Side-chain swaps in a minibinder against Phytoplasma thioredoxin

The target is thioredoxin from Phytoplasma.

Target sequence: MSTNKIINYQGQDFKDFINQKGLVLVDFFANWCGPCRKLAPILNELSQSEQGVVIAKVDIDEFRQLAIDHQVTHFPTLVLYKNQQEVARQVGFLEKPALLSFLKAHK

Starting design, a 75-residue minibinder: MSDAELDEIEREMRRAIRRRDVRRALELLYGFFERLGRRGKPTRREKRLLRRIERLFEENGFLEEARSVRQFLEQ

Predicted complex (target, then binder):
């Protein structure tokens, strides 16, 4: 049985993590980050309603080296992958309409 | 955090900056953020150290890293 849900990074090979059909939107977030907490419910909504995108999250407090390797220095940072390649990124919080536009531009 | 822990973080950060070791500087910074974030608001001394680190980053051209410190302080 398959359900839409947010995928949390667990330390696996990152290329395997983003090896999903369609788009993968990765939220690099920190637990101390207020704007990150505001983004979480928006991502939950998208994971249930948007087709063609997998929502994924990386907790930088647990996986700081990955954030460093991706040159993520501000939180949240949303990185959009297609075919395991970064095609766009958005630094900072987005409201749902702007986030939907961001995704649509790359579908 | 104890005074000794804060002094050690400052020493290690100054060493990383002197060596232009960006990855080590970020490792120290994000580890510091994690510890402070678990415990709620940073103390006055912890904030002073963060402001010193921010200044060190700015003075040494680590501008993105300085913005990370500012984001943490402003939350």
């Amino acid at each position: 049985m398959s359900t839409n849900k947010i995928i949390n990074y667990q330390g696996q090979d990152f290329k395997d993590f983003i090896n999903q059909k369609g788009l993968v939107l990765v939220d690099f977030f920190a637990n101390w980050c207020g704007p990150c907490r505001k983004l979480a419910p928006i991502l939950n909504e998208l994971s249930q309603s948007e087709q063609g995108v997998v929502i994924a999250k990386v907790d930088i407090d647990e996986f700081r080296q990955l954030a460093i390797d991706h040159q993520v220095t501000h939180f949240p940072t949303l990185v959009l992958y297609k075919n395991q390649q970064e095609v766009a990124r958005q630094v900072g919080f987005l409201e749902k309409p702007a986030l939907l536009s961001f995704l649509k531009a790359h579908k | 955090m104890s005074d000794a822990e804060l002094d050690e973080i400052e020493r290690e950060m100054r060493r990383a900056i002197r060596r232009r070791d960006v990855r080590r500087a970020l490792e120290l910074l994000y580890g510091f953020f994690e510890r402070l974030g678990r415990r709620g608001k940073p103390t006055r001394r912890e904030k002073r150290l963060l402001r010193r680190i921010e200044r060190l980053f700015e003075e040494n051209g680590f501008l993105e890293e300085a913005r990370s410190v500012r984001q943490f302080l402003e939350q």

All structures and outcomes here are predictions, obtained by scoring modelled interfaces rather than by experiment.

The first variant, R23Y+F72W, scores far below the starting design, which remains the running best. In the starting design, binder R23 on helix 2 rests against target I68 and forms a salt bridge with target D69, while binder F72 on helix 4 lies against target W32. Tyrosine removes the charge needed for the bridge, and tryptophan enlarges the ring facing W32. The variant has no reliable modelled placement on the target, and either swap could be responsible.

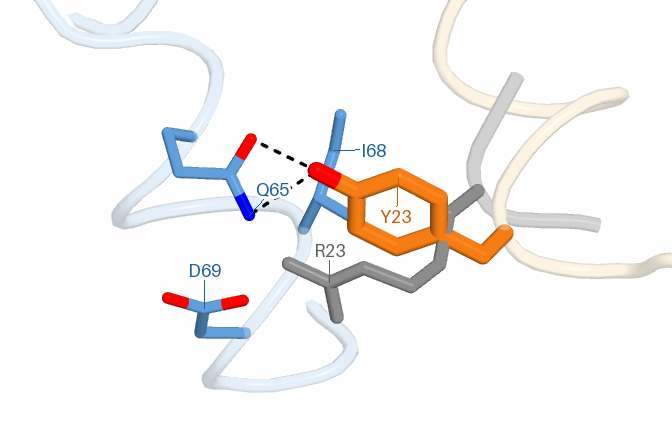
R23Y beside target Q65, I68 and D69, with the old side chain in gray, the new one in orange and target residues in blue. These views use one predicted model apiece and draw its polar contacts as dashes; the description keeps to bonds found in a majority of the models.

Q71Y+F72M also falls far below the running best. Binder Q71 on helix 4 fits against target W32, H74 and F75 and hydrogen-bonds to the F75 backbone. The variant replaces its slender amide with a bulky ring and trades the neighbouring phenylalanine for a flexible chain. Both changes could disturb the fit around W32, but the resulting complex is too uncertain to show how.

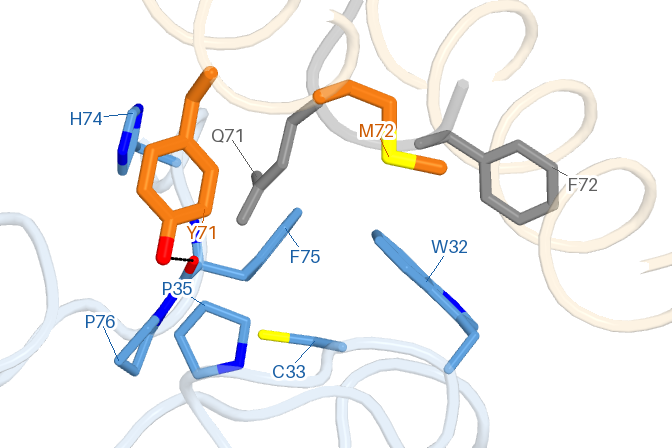
Q71Y+F72M with target W32, C33, P35, H74, F75 and P76.

R23E, made alone, scores below the running best. Where arginine pairs with target D69, glutamate would bring a negative charge toward another negative charge. Loss of the salt bridge is a reasonable explanation, although no dependable binding mode emerges to confirm it.

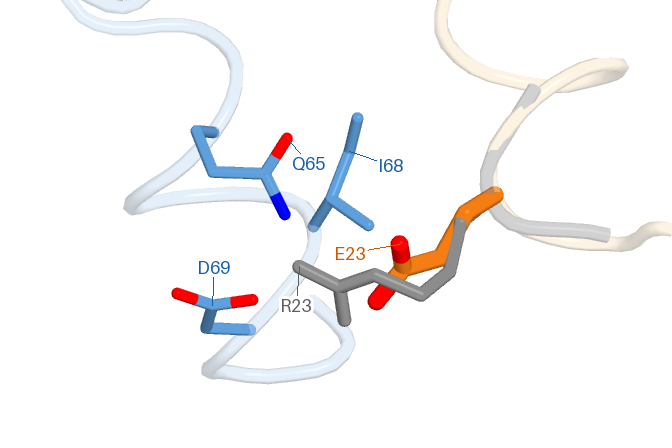
R23E near target Q65, I68 and D69.

With S68N, the design drops far below the running best. Binder S68 on helix 4 hydrogen-bonds to the backbone of target T73. Asparagine can also form hydrogen bonds, but it is larger and holds its polar atoms farther out. Its contacts cannot be assigned with confidence; the likely lesson is that this spot against the target loop suits a short side chain.

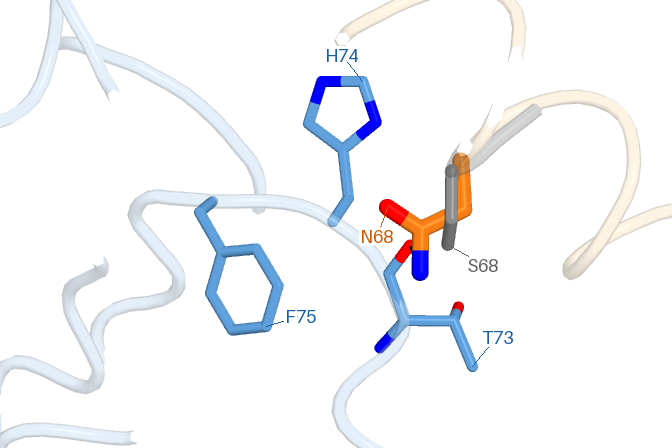
S68N alongside target T73, H74 and F75.

The pair R23L+F33Y scores far below the running best. Leucine could in principle keep a hydrophobic contact with target I68, but it cannot pair with D69. Binder F33 on helix 2 lies against target W32, and tyrosine adds a hydroxyl that would need both room and a polar partner. The variant's position on the target is unresolved, as is each swap's share of the loss.

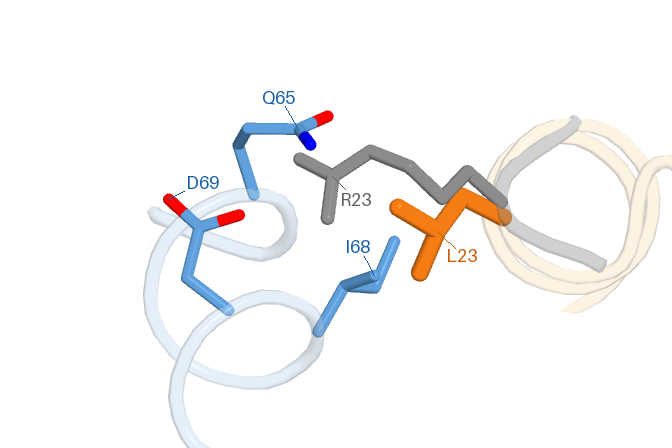
R23L, with the variant laid onto the earlier design's pose, beside target Q65, I68 and D69.

Y30D+E34D lands far below the running best. Binder Y30 on helix 2 spreads its ring across target R64, I68 and F75 and hydrogen-bonds to the V72 backbone. A turn farther along, binder E34 touches target D61 and forms a salt bridge with R64. The variant yields no trustworthy complex. Replacing the ring with a small charged group plausibly costs much of the packing, though the shorter acid at position 34 may also contribute.

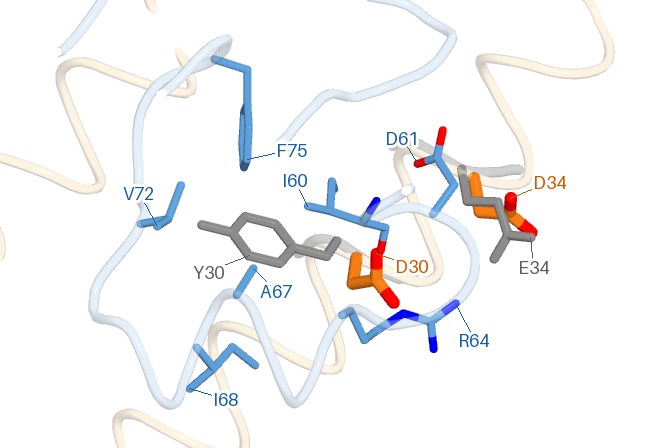
Y30D+E34D, overlaid on the earlier design's pose, with target I60, D61, R64, A67, I68, V72 and F75.

On its own, F72W scores far below the running best. The contact between binder F72 and target W32 gives way to an uncertain placement of the binder, suggesting that the larger indole does not fit where the phenyl ring does. This swap is thus enough to produce a large loss like that of R23Y+F72W, which leaves the effect of R23Y unknown.

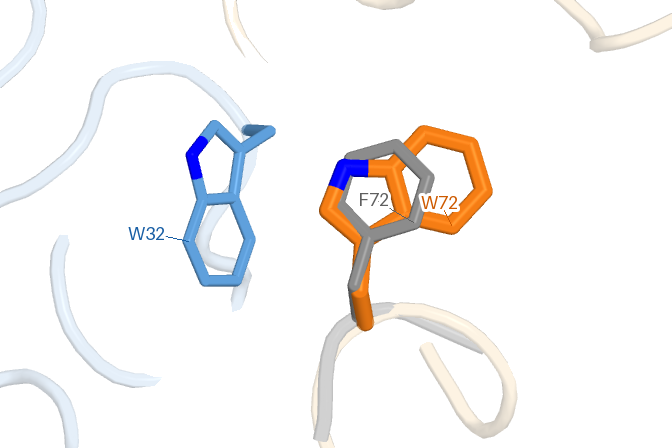
F72W next to target W32.

R23K+Q71M comes out far below the running best. The swaps look mild, since lysine keeps the positive charge facing target D69 and methionine is about as long as glutamine. Methionine, however, lacks the amide that bonds to the backbone of target F75, and lysine has a different reach and geometry from arginine. Without a credible model of the complex, either remains a possible cause.

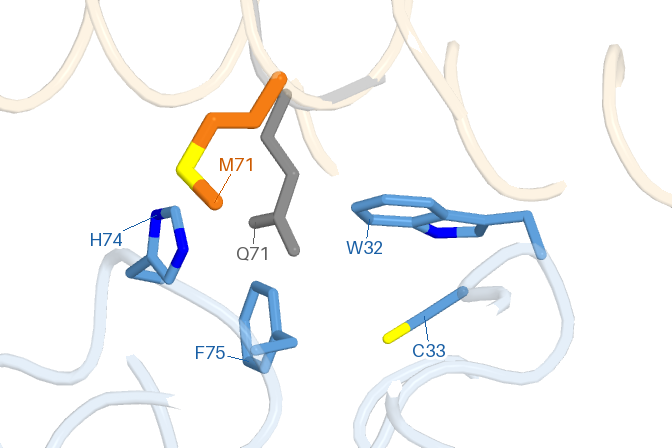
Q71M, with the variant superimposed on the earlier design's pose, among target W32, C33, H74 and F75.

The single swap Q71S scores below the running best. Serine is polar, but it is probably too short to reach the backbone of target F75 or to fill the space beside W32 and H74. Its actual contacts are uncertain, yet the outcome suggests that polarity alone does not replace glutamine here.

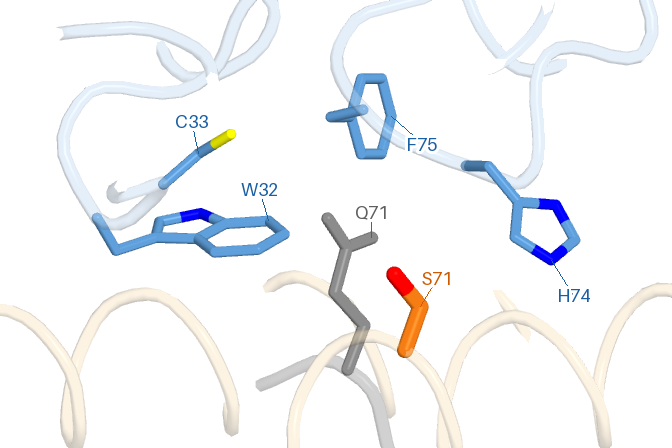
Q71S with target W32, C33, H74 and F75.

F33L puts the design below the running best. The binder still docks in the model, and L33 touches target W32 just as F33 does, so the contact partners alone do not explain the loss. A flat aromatic ring may cover the tryptophan better than a branched aliphatic chain.

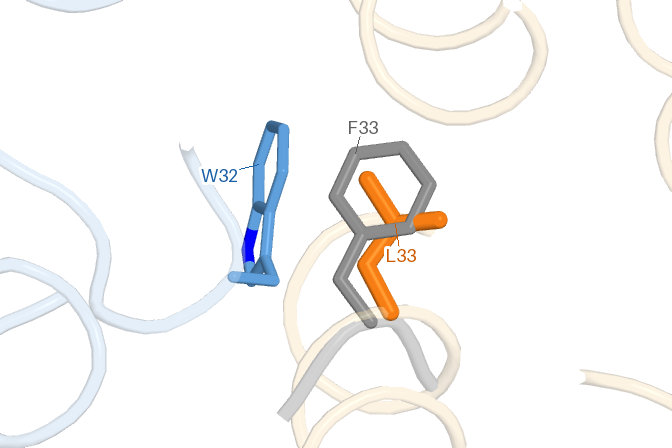
F33L beside target W32.

R23S+K41P likewise scores below the running best. Serine has neither the length that brings binder R23 against target I68 nor the charge that pairs it with D69. Binder K41 lies in a loop and makes no consistent target contact, but proline could alter that loop's shape. The docking is poorly defined, and the two effects cannot be separated.

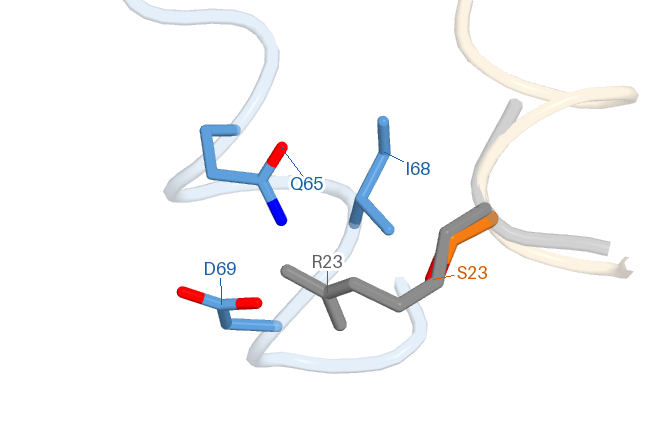
R23S near target Q65, I68 and D69.

L26W sends the score far below that of the running best. Binder L26 on helix 2 sits against target I68, which binder R23 and Y30 also touch. The tryptophan variant finds no convincing fit, perhaps because this shared hydrophobic patch has no room for so large a ring.

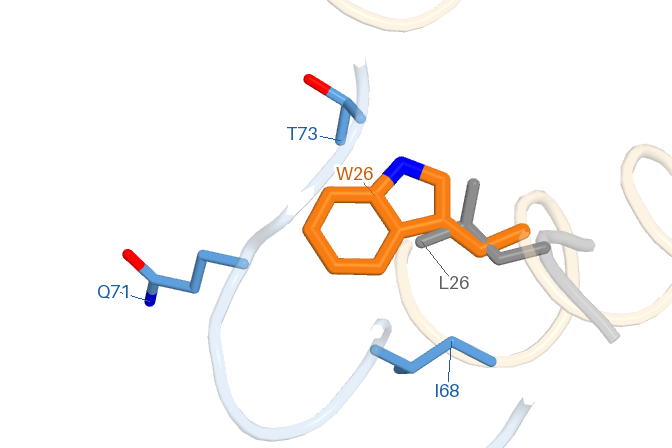
L26W with the target's I68, Q71 and T73.

E34A scores far above the running best and takes its place. Binder A34 still touches target D61 but gives up the salt bridge with R64, and on helix 4, binder R67 gains a hydrogen bond to target H74. One interpretation is that holding a glutamate beside the acidic D61 costs more than the bridge returns. Alanine removes that charge, takes less room and favors a helix, any of which might help the binder settle.

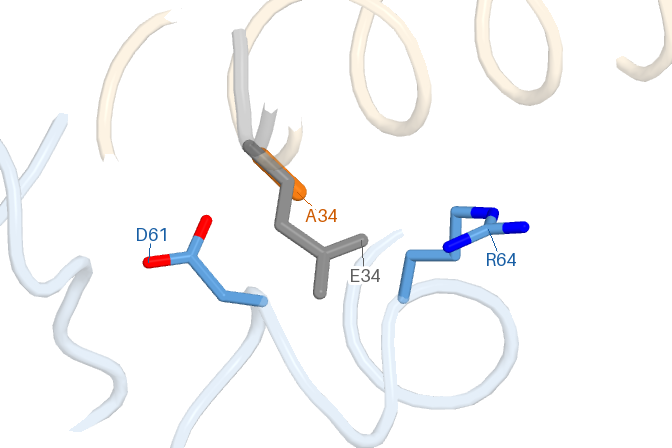
E34A beside target D61 and R64.

Added to the E34A design, F33W+Q71F scores far below the running best. In that design, binder Q71 hydrogen-bonds to target H74 as well as to the F75 backbone, which a phenylalanine side chain cannot do. Binder positions 33 and 71 both touch target W32, so enlarging them together may also crowd it. The predicted arrangement is too doubtful to distinguish these explanations.

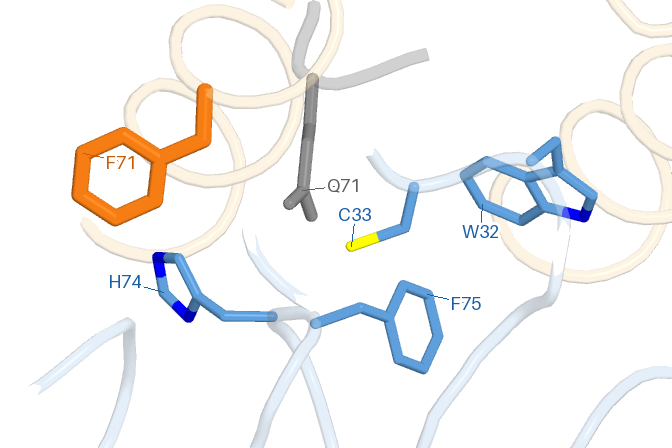
Q71F among target W32, C33, H74 and F75.

L26I+G31W also finishes far below the running best. Isoleucine moves the branch point of the side chain facing target I68. Binder G31 on helix 2 only grazes target R64, and tryptophan adds a large ring where there is no side chain. Crowding is plausible, but the variant cannot be placed reliably and neither swap is tested alone.

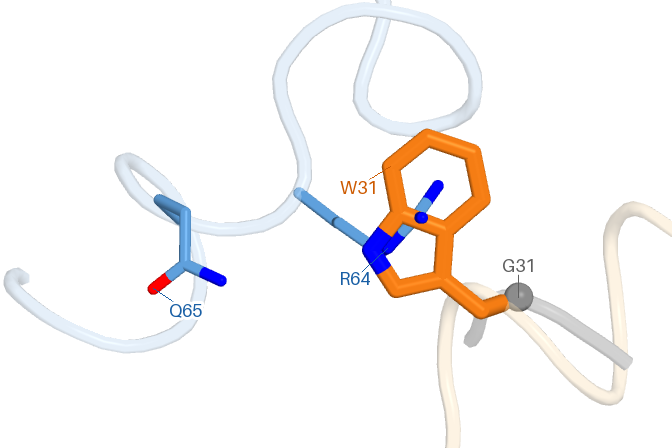
G31W, with the variant laid over the earlier design's pose, near target R64 and Q65.

R67G scores above the running best and is carried forward with E34A. Binder R67 leans on target H74 and hydrogen-bonds to it, whereas glycine makes only a glancing contact. The lost interactions do not account for the improvement. Possibly a long side chain here is costly to hold in place, or keeps helix 4 from its best position against the target loop.

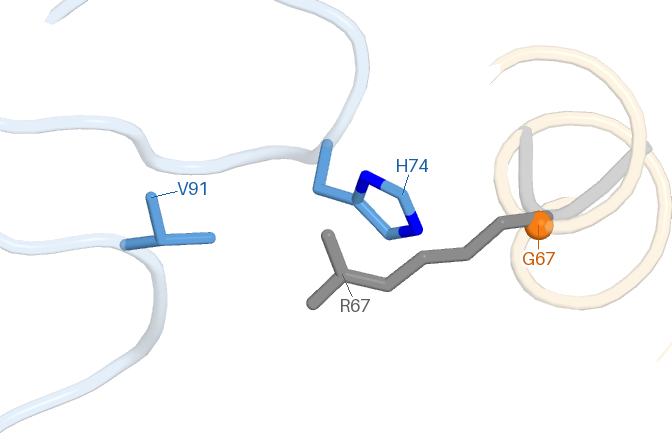
R67G with target H74 and V91.

E27Y+Y30F lifts the score above the running best, and both swaps are kept. Binder E27 on helix 2 touches target Q65 and I68 and hydrogen-bonds to Q65. Y27 instead lies against R64 and I68, with hydrogen bonding to R64 that includes a backbone interaction. Binder F30 retains the ring contacts with target R64, I68 and F75 but loses the bond to the V72 backbone. Elsewhere, binder R23 loses a hydrogen bond to target Q65, and binder E64 no longer touches or bonds to target T73. Broader aromatic packing around R64 and I68 may outweigh these losses, though the gain can be credited only to the pair.

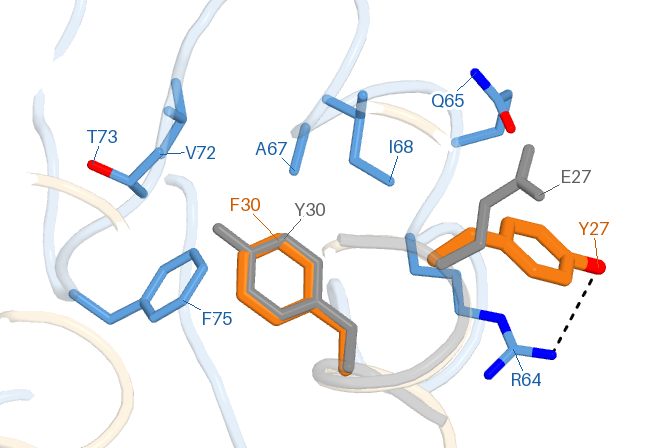
E27Y+Y30F with target R64, Q65, A67, I68, V72, T73 and F75.

G67H scores below the running best, so glycine stays. Binder H67 rests on target H74 and hydrogen-bonds to it, much as arginine does at this position. Both residues make more contact than glycine and both score below it, which suggests that a bulky side chain here carries a cost that its contacts do not reveal.

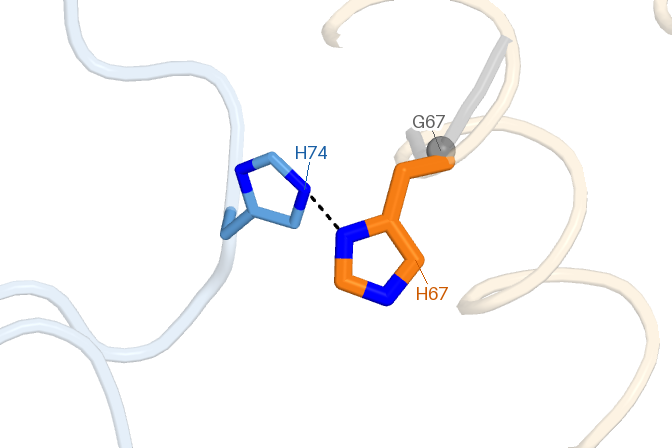
G67H next to target H74.

The best design overall is E27Y+Y30F+E34A+R67G, which scores far above the starting design and has a confidently predicted interface.

Final sequence: MSDAELDEIEREMRRAIRRRDVRRALYLLFGFFARLGRRGKPTRREKRLLRRIERLFEENGFLEEAGSVRQFLEQ

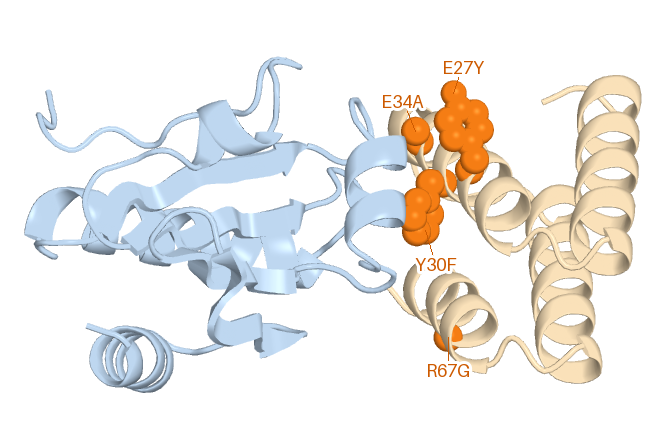
The whole final complex, with the target in pale blue, the binder in pale orange and the side chains that differ from the start as orange spheres.

The predictions favor a binder whose helix 2 covers the target patch around R64, I68 and F75 with hydrophobic and aromatic side chains: leucine at 26, and tyrosine at 27 together with phenylalanine at 30. Flanking these, they favor arginine at 23, paired with target D69, and a small neutral residue at 34, beside target D61. Target W32 is best served by phenylalanines at binder positions 33 and 72, and it also touches binder Q71 and Q75. On helix 4, serine at 68 and glutamine at 71 appear to have the right lengths to hydrogen-bond to the backbone of target T73 and F75, respectively, while glycine is preferred at 67.

The predictions disfavor tryptophan at binder positions 26 and 72, leucine at 33, glutamate at 23 or 34, a longer polar side chain at 68 and a shorter one at 71. They also argue against keeping a polar contact for its own sake, since predicted binding improves without the salt bridge from position 34 to target R64 and without the hydrogen bond from position 67 to target H74.